# A nanobody against a Nonomuraea anti-sigma factor antagonist

The chemical problem at this site on the anti-sigma factor antagonist from Nonomuraea was its mixed surface. Helices and neighbouring loops displayed greasy side chains among acids, bases and hydroxyls, so a binder had to cover hydrocarbon without leaving polar groups stranded away from water.

The binder was a nanobody of 119 residues. All structures and binding outcomes described here were computed predictions, and none was measured in an assay.

Target sequence: MSPLILSCRELPGGVLITVAGELDSSNSDKLQTYAERYCRLGADMVLDLHGLTFLDSRGLHVLLRLQAAVRAQGGVLRLADVQELPARVLEITGVRQALVIEPDVRQAIAAMRERRPDDARLPGGR

Starting nanobody: DVQLVESGGGLVQAGGSLRLSCAASGFTYSDSFMYWGRQAPGKGREWVSGILSEIGYIAYASSVKGRFTISRDNAKNTLYLQMNNLKPEDTALYYCAKLLFTKSLPDYWGQGTQVTVSS

Predicted structure:
């Protein structure tokens, strides 16, 4: 059994948050509080779930709430590299259909860039 | 210890409606997912609809979306499936199930209730 370990890396247009361990009722508030610090206007969020080994209903709730929060700011939440047991939870509950899931982080970042290929930072860029 | 008892099945003409009930009793595990499945004659089990009790999340199989409605009554610990505009292909034994969120993901099934839709 692993504790929940979180880290982040800033990206152009968003943030990558690495989530490792087990996500359940004992620690789900930790992920939510951590991730909400990075919910900014227009910012996307990628969760790297390569290290996530377990997910219960409270963890599902946090993922859905984060998606709503990111969407409210105009961004997209993407989940990357979902492992077997969490993937089974998402599939059996039907929550997989409500989330944006990519095979790995590289593809999640590529999808993020395709949504914002010419993010204007110059006055004439619109 | 966990018991799931389905009722409300029967014979109905195409286009008709039925309401299935699933009474749940026994050991109550708060972290669970409840759902309806069905098995038509000579076919495998098909997931129909489910609800996450703690967060109210609801999902439907594409074959029943717009026609079936899942709901629950927490006071009665009862799960419902309202089935409208029934078609002959909806004919099946309908099961209520409960999945526990543990690392083994065990589930429990009722015996089912028969729904037969005549054309």
């Amino acid at each position: 059994m692993s504790p929940l370990i979180l880290s982040c890396r800033e990206l152009p247009g968003g943030v990558l948050i690495t989530v490792a361990g087990e996500l359940d009722s004992s620690n789900s508030d930790k992920l939510q509080t951590y991730a909400e610090r990075y919910c900014r206007l227009g910012a996307d969020m990628v969760l790297d779930l390569h290290g996530l080994t377990f997910l219960d209903s409270r963890g599902l709730h946090v993922l859905l709430r984060l998606q709503a929060a990111v969407r409210a700011q105009g961004g997209v939440l993407r989940l990357a590299d979902v492992q077997e047991l969490p993937a089974r939870v998402l599939e059996i509950t039907g929550v997989r259909q409500a989330l944006v899931i990519e095979p790995d982080v590289r593809q999640a970042i590529a999808a993020m860039r395709e949504r914002r290929p010419d993010d204007a930072r110059l006055p004439g860029g619109r | 210890d966990v018991q799931l008892v389905e009722s409300g099945g029967g014979l109905v003409q195409a286009g008709g409606s039925l309401r299935l009930s699933c009474a749940a009793s026994g050991f109550t595990y708060s972290d669970s997912f409840m759902y309806w499945g069905r098995q038509a004659p000579g076919k495998g089990r098909e997931w129909v609809s489910g609800i996450l009790s703690e967060i109210g999340y609801i999902a439907y199989a594409s074959s029943v979306k717009g026609r079936f409605t899942i709901s629950r009554d927490n006071a009665k610990n009862t799960l419902y499936l309202q089935m409208n505009n029934l078609k002959p292909e909806d004919t099946a034994l309908y099961y209520c199930a409960k999945l526990l969120f543990t690392k083994s993901l065990p589930d429990y099934w009722g015996q089912g209730t028969q729904v037969t839709v005549s054309s």

Numbering runs sequentially along each chain and follows no antibody scheme. Each candidate was made from, and compared with, the best design so far, called the parent sequence.

## CDR3 and the surface beneath it

Given F101Y, the first candidate was expected to fall far short of the parent sequence in binding. The binder's F101 had rested against target D56, S57, L60, V89 and T93, whereas the tyrosine variant could not be placed reliably. Tyrosine adds only a hydroxyl, which suggested that the ring's tip had either no spare room or no partner for a polar group.

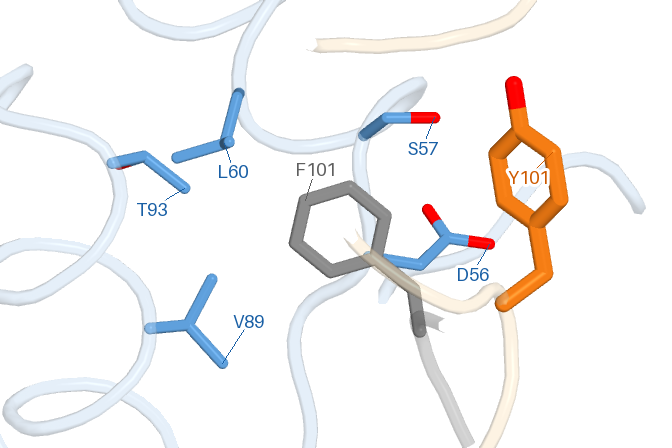
F101Y beside target D56, S57, L60, V89 and T93, with the old side chain in gray, the new one in orange and target residues in blue. Dashes in these pictures mark polar contacts in a single prediction; the text goes by what most predictions agree on, which may be fewer bonds.

As a variant of the parent sequence, K103N was predicted to be a far weaker binder. The lysine had formed a salt bridge with target E22 and lain against target F54. No dependable pose emerged with asparagine, which is neutral and probably too short to do either job.

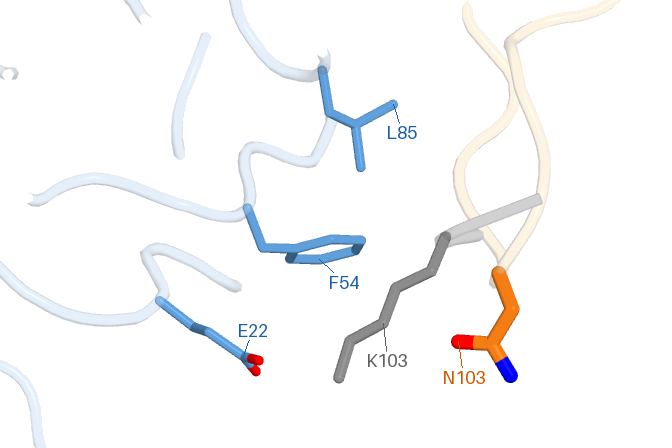
K103N with target E22, F54 and L85.

With L99N on the binder, computed affinity roughly matched that of the parent sequence, and the swap was not kept. Asparagine touched target I92 as leucine had. Elsewhere, binder F33 met target I92, binder A59 met target G94, and binder Y60 gained a backbone hydrogen bond to target Q97. Either leucine's greasiness mattered little here, or these contacts made up for it.

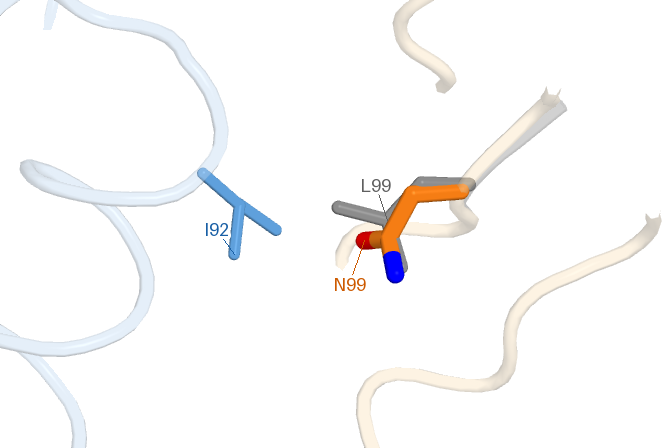
L99N next to target I92.

Given F101L, the candidate was expected to bind far less well than the parent sequence. The ring's contacts, including those with target L60 and V89, gave way to an uncertain pose. Leucine is hydrophobic too, so the broad, flat shape of phenylalanine seemed to matter.

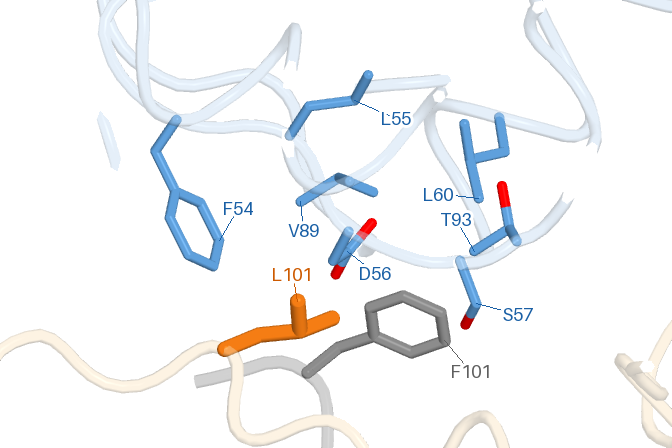
F101L among target F54, L55, D56, S57, L60, V89 and T93.

The F101S variant was modelled as a far weaker binder than the parent sequence. It had no trustworthy placement, and a small polar serine presumably left bare the target surface that the ring had covered.

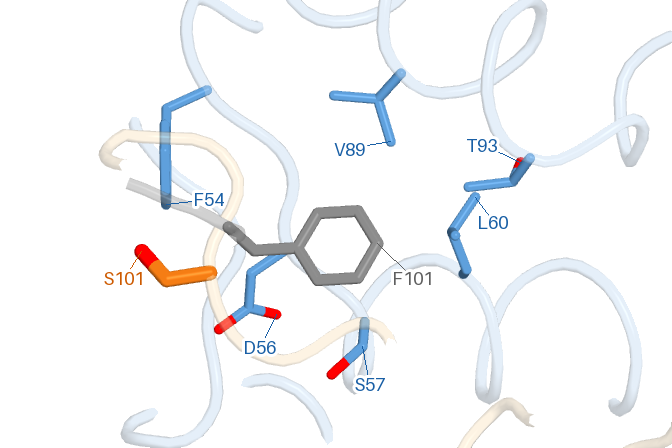
F101S with target F54, D56, S57, L60, V89 and T93.

## CDR1, CDR2 and the wider contact face

With D31P, L52E and Y57L together, predicted affinity fell below that of the parent sequence. Binder D31 had hydrogen-bonded to target S57, though it lay near the like charge of target D56. Binder L52 had grazed target S57 and L60, and binder Y57 had covered target L64 and V95. The new pose was unreliable. A lost hydrogen bond, a charge beside hydrocarbon or a missing ring could each have been responsible.

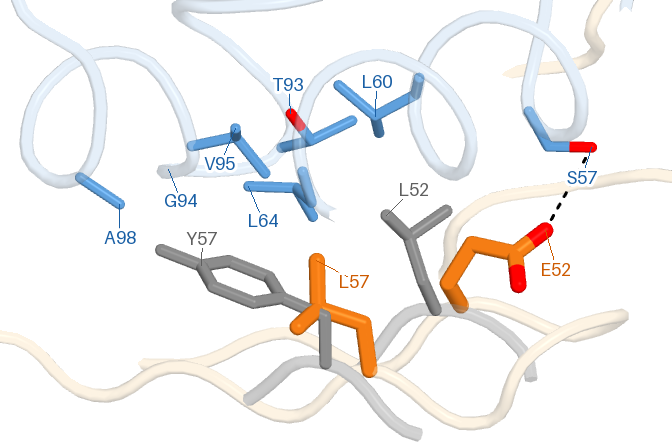
Y57L and L52E facing target S57, L60, L64, T93, G94, V95 and A98.

Given F33A in CDR1, the candidate was expected to surpass the parent sequence. Phenylalanine had pressed against target T93, which alanine only brushed, but binder L52 now settled onto that threonine and binder A59 onto target G94. Removing the bulky ring may have let CDR2 sit closer. F33A was carried forward.

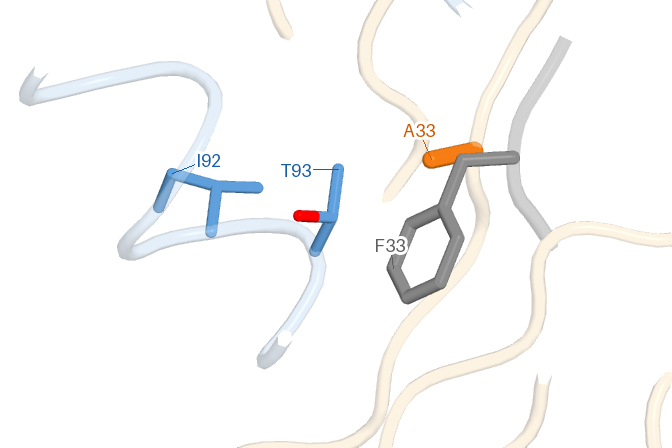
F33A beside target I92 and T93.

As a variant of this new parent sequence, the combination of E54T, F101I and L105F was predicted to be a far weaker binder. Binder E54 had made a hydrogen bond to target S57 and a salt bridge to target R58, while binder L105 had leaned on target L85, R88 and V89. No convincing complex formed in the model. Losing the F101 ring might have been enough, judging by the single swaps, but the effects could not be separated.

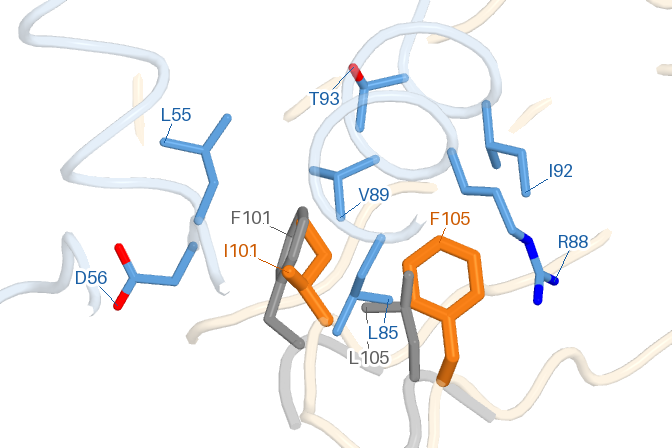
F101I and L105F with target L55, D56, L85, R88, V89, I92 and T93.

With D31T, L52F and A59G on the binder, computed affinity dropped far below that of the parent sequence. The original residues had contacted target S57, T93 and G94, respectively, and their replacements could not be located with confidence. Any relief of repulsion from target D56 was apparently outweighed, perhaps by crowding from the new ring or by glycine's flexibility.

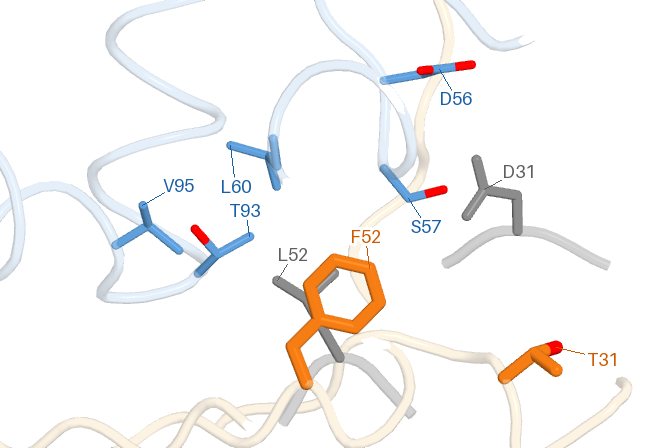
L52F and D31T near target D56, S57, L60, T93 and V95.

Given S53E, Y57F and D107N, the candidate was expected to bind better than the parent sequence. Binder Y57 had lain on target L64 and V95 and hydrogen-bonded to the backbone of target G94. Phenylalanine gave up that bond but packed across target L64, G94, V95 and A98, a largely nonpolar patch suited to a plain ring.

Binder position 53 had no persistent target contact before or after, and D107N in CDR3 reduced a salt bridge with target R88 to a glancing touch. Better ring packing was a plausible explanation, although no candidate isolated it. All three swaps entered the parent sequence.

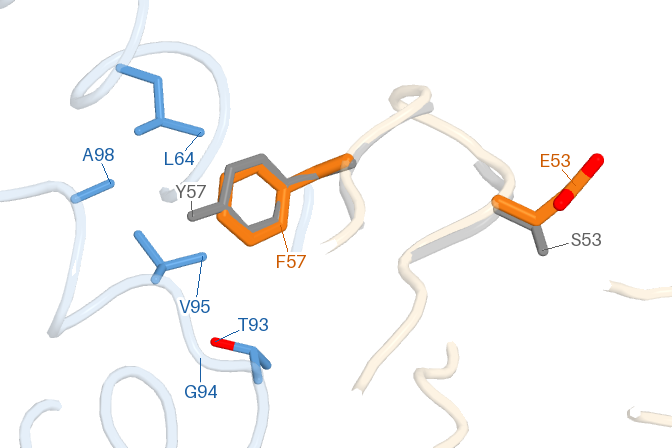
Y57F and S53E with target L64, T93, G94, V95 and A98.

## Along the target from L85 to A98

As a variant of the parent sequence, L105V was predicted to be a much weaker binder. This CDR3 leucine had nestled against L85, R88 and V89 on a target helix, whereas valine only skimmed L85 and R88. Being a carbon shorter and branched nearer the backbone, it probably lacked the reach.

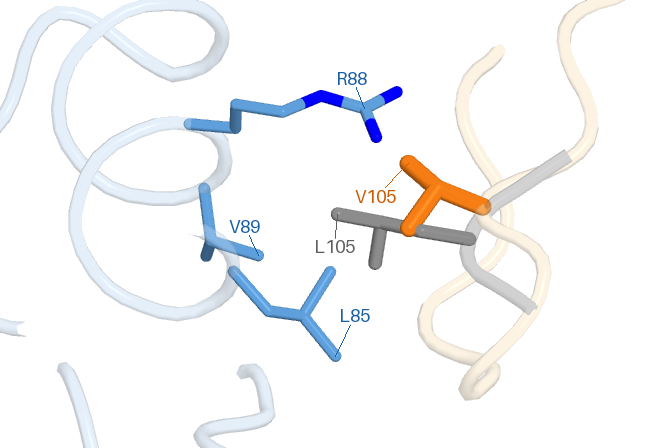
L105V opposite target L85, R88 and V89.

With A59T in CDR2, modelled affinity stayed about level with that of the parent sequence. Threonine kept alanine's contact with target G94 and added a hydrogen bond to the backbone of target T93. The binder's framework W47 also reached target T93, but binder F57 lost touch with target G94. The gains and loss may have cancelled, and the swap was left behind.

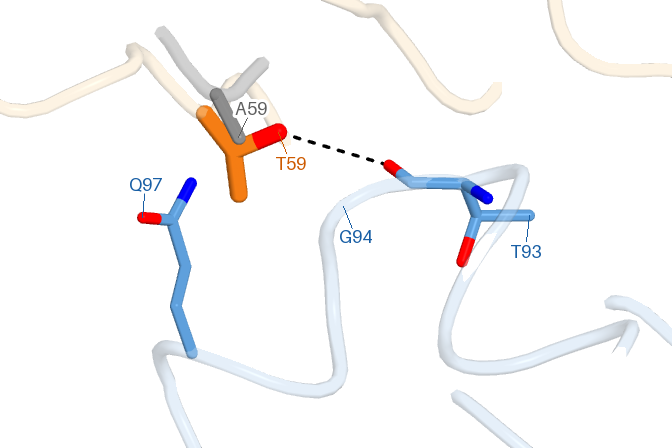
A59T beside target T93, G94 and Q97.

Given A59S, the candidate was expected to roughly equal the parent sequence. Serine also touched target G94 and bonded to the backbone of target T93, this time with no loss elsewhere. With either hydroxyl, the new bond perhaps only repaid the cost of shedding water. Alanine stayed.

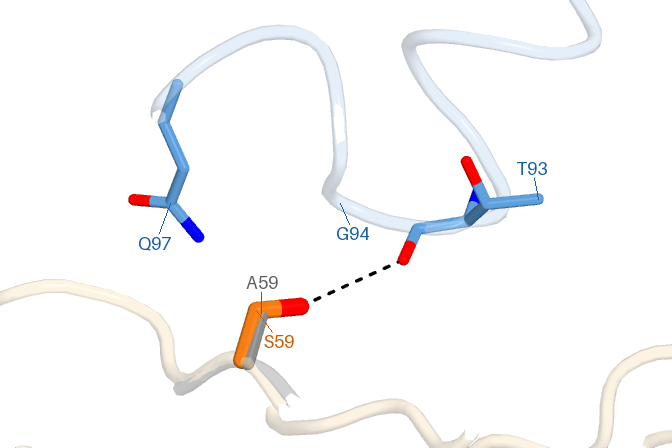
A59S beside target T93, G94 and Q97.

The F57M variant was computed to be a weaker binder than the parent sequence. The ring had spanned target L64, G94, V95 and A98, and methionine held on to L64 alone. A narrow, flexible chain seemed less able to cover this patch.

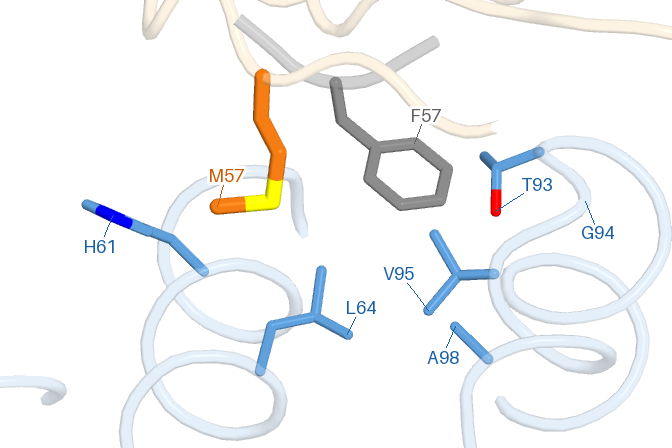
F57M with target H61, L64, T93, G94, V95 and A98.

## In and around CDR3 and CDR1

With L99P on the binder, predicted affinity decreased sharply relative to the parent sequence. Proline still met target I92, binder L105 gained contact with it too, and binder D31 no longer sat close to target D56. However, binder F101 lost its contact with target L60. Since asparagine had been tolerated here, proline's constrained backbone was the likelier problem, possibly by reshaping CDR3 and unseating the ring.

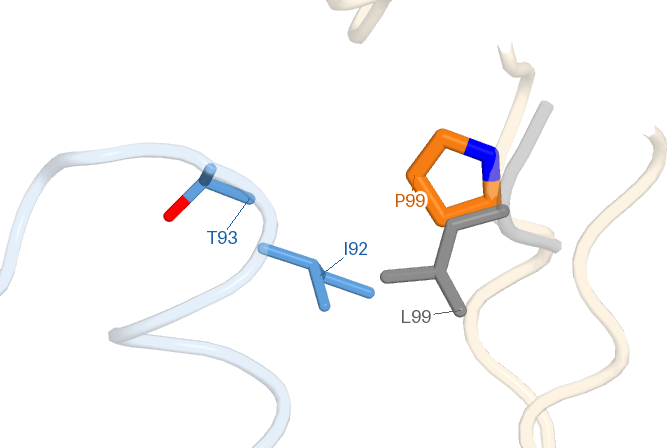
L99P next to target I92 and T93.

Given F101V, the candidate was expected to fall far short of the parent sequence. Its pose was unresolved, and the short, branched valine presumably could not bridge from target D56 and L60 to V89 and T93 as phenylalanine had.

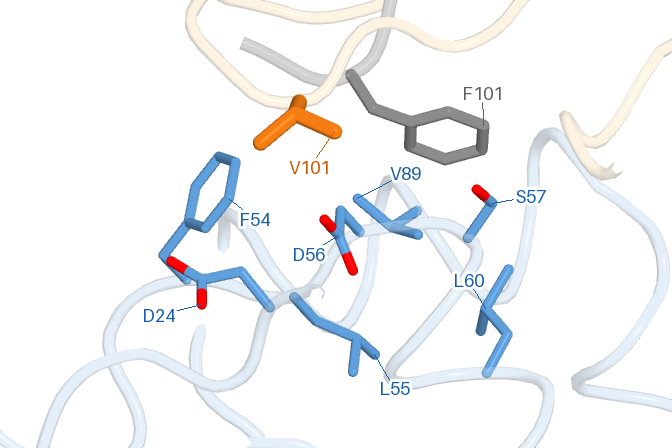
F101V among target D24, F54, L55, D56, S57, L60 and V89.

As a variant of the parent sequence, the set L99M, F101R and T102V was predicted to be a far weaker binder. Binder L99 had rested on target I92, and binder T102 had just grazed target F54. No reliable pose showed what replaced these contacts. A charged arginine in the ring's largely nonpolar seat was the obvious suspect, though it was not tested alone.

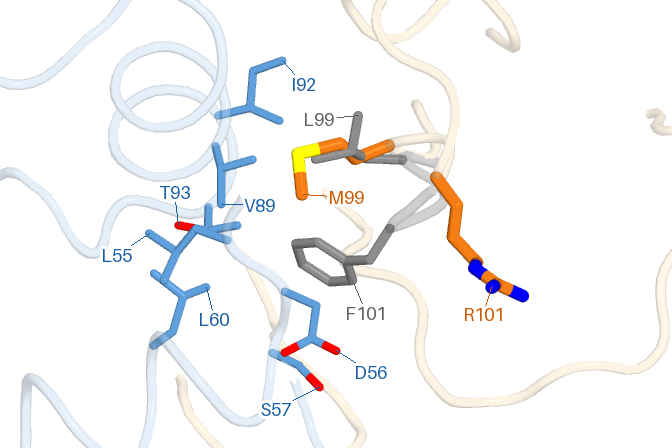
F101R and L99M, laid onto the earlier design's pose, with target L55, D56, S57, L60, V89, I92 and T93.

With M34E in CDR1, computed affinity rose above that of the parent sequence, and the swap was kept. Neither methionine nor glutamate made a lasting contact with the target. Binder K103 gained packing against its salt-bridge partner, target E22, but the contacts did not really explain the improvement.

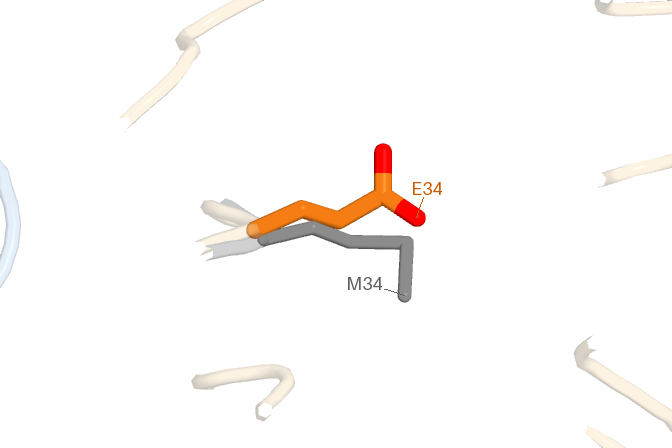
M34E on the binder, with no target residue close enough to be drawn.

## The assembled interface

The best design overall carried F33A, M34E, S53E, Y57F and D107N. It was predicted to bind far better than the starting nanobody, and its interface was modelled with confidence.

Final nanobody: DVQLVESGGGLVQAGGSLRLSCAASGFTYSDSAEYWGRQAPGKGREWVSGILEEIGFIAYASSVKGRFTISRDNAKNTLYLQMNNLKPEDTALYYCAKLLFTKSLPNYWGQGTQVTVSS

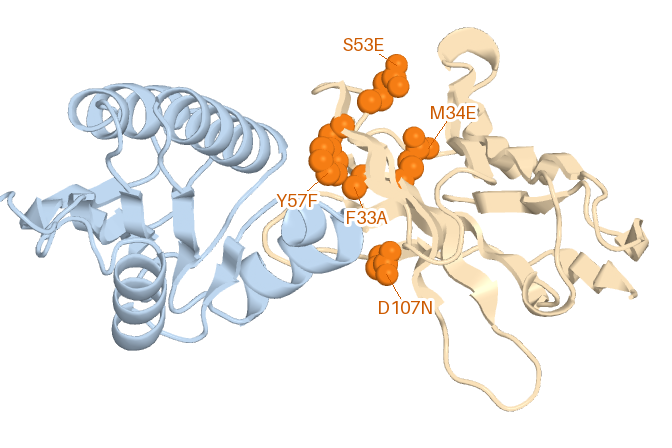
The whole final complex, with the target in pale blue, the binder in pale orange and the side chains that differ from the start as orange spheres.

## What this target asked of a binder

In CDR3, the predictions favored phenylalanine at binder position 101, lying across target D56, S57, L60, V89 and T93. They also favored a long, positive lysine at binder 103 for target E22 and F54, and leucine's reach at binder 105 for target L85 and V89. Binder position 99, against target I92, accepted leucine or asparagine.

Elsewhere, the predictions favored a small residue at binder 33 and an aromatic ring at binder 57, over target L64, G94, V95 and A98. Alanine, serine and threonine served about equally at binder 59. In the final model, binder I55 lay on target L60 and H61, while framework W47 and Y60 met the target around I92, G94 and Q97, though none of these binder positions was varied. Glutamate at binder 34 was favored for unclear reasons, and S53E, Y57F and D107N only as a group.

The changes to avoid, on these predictions, were replacing binder F101, even with tyrosine, shortening binder K103 or L105, putting proline at binder 99, and trading the ring at binder 57 for a flexible chain.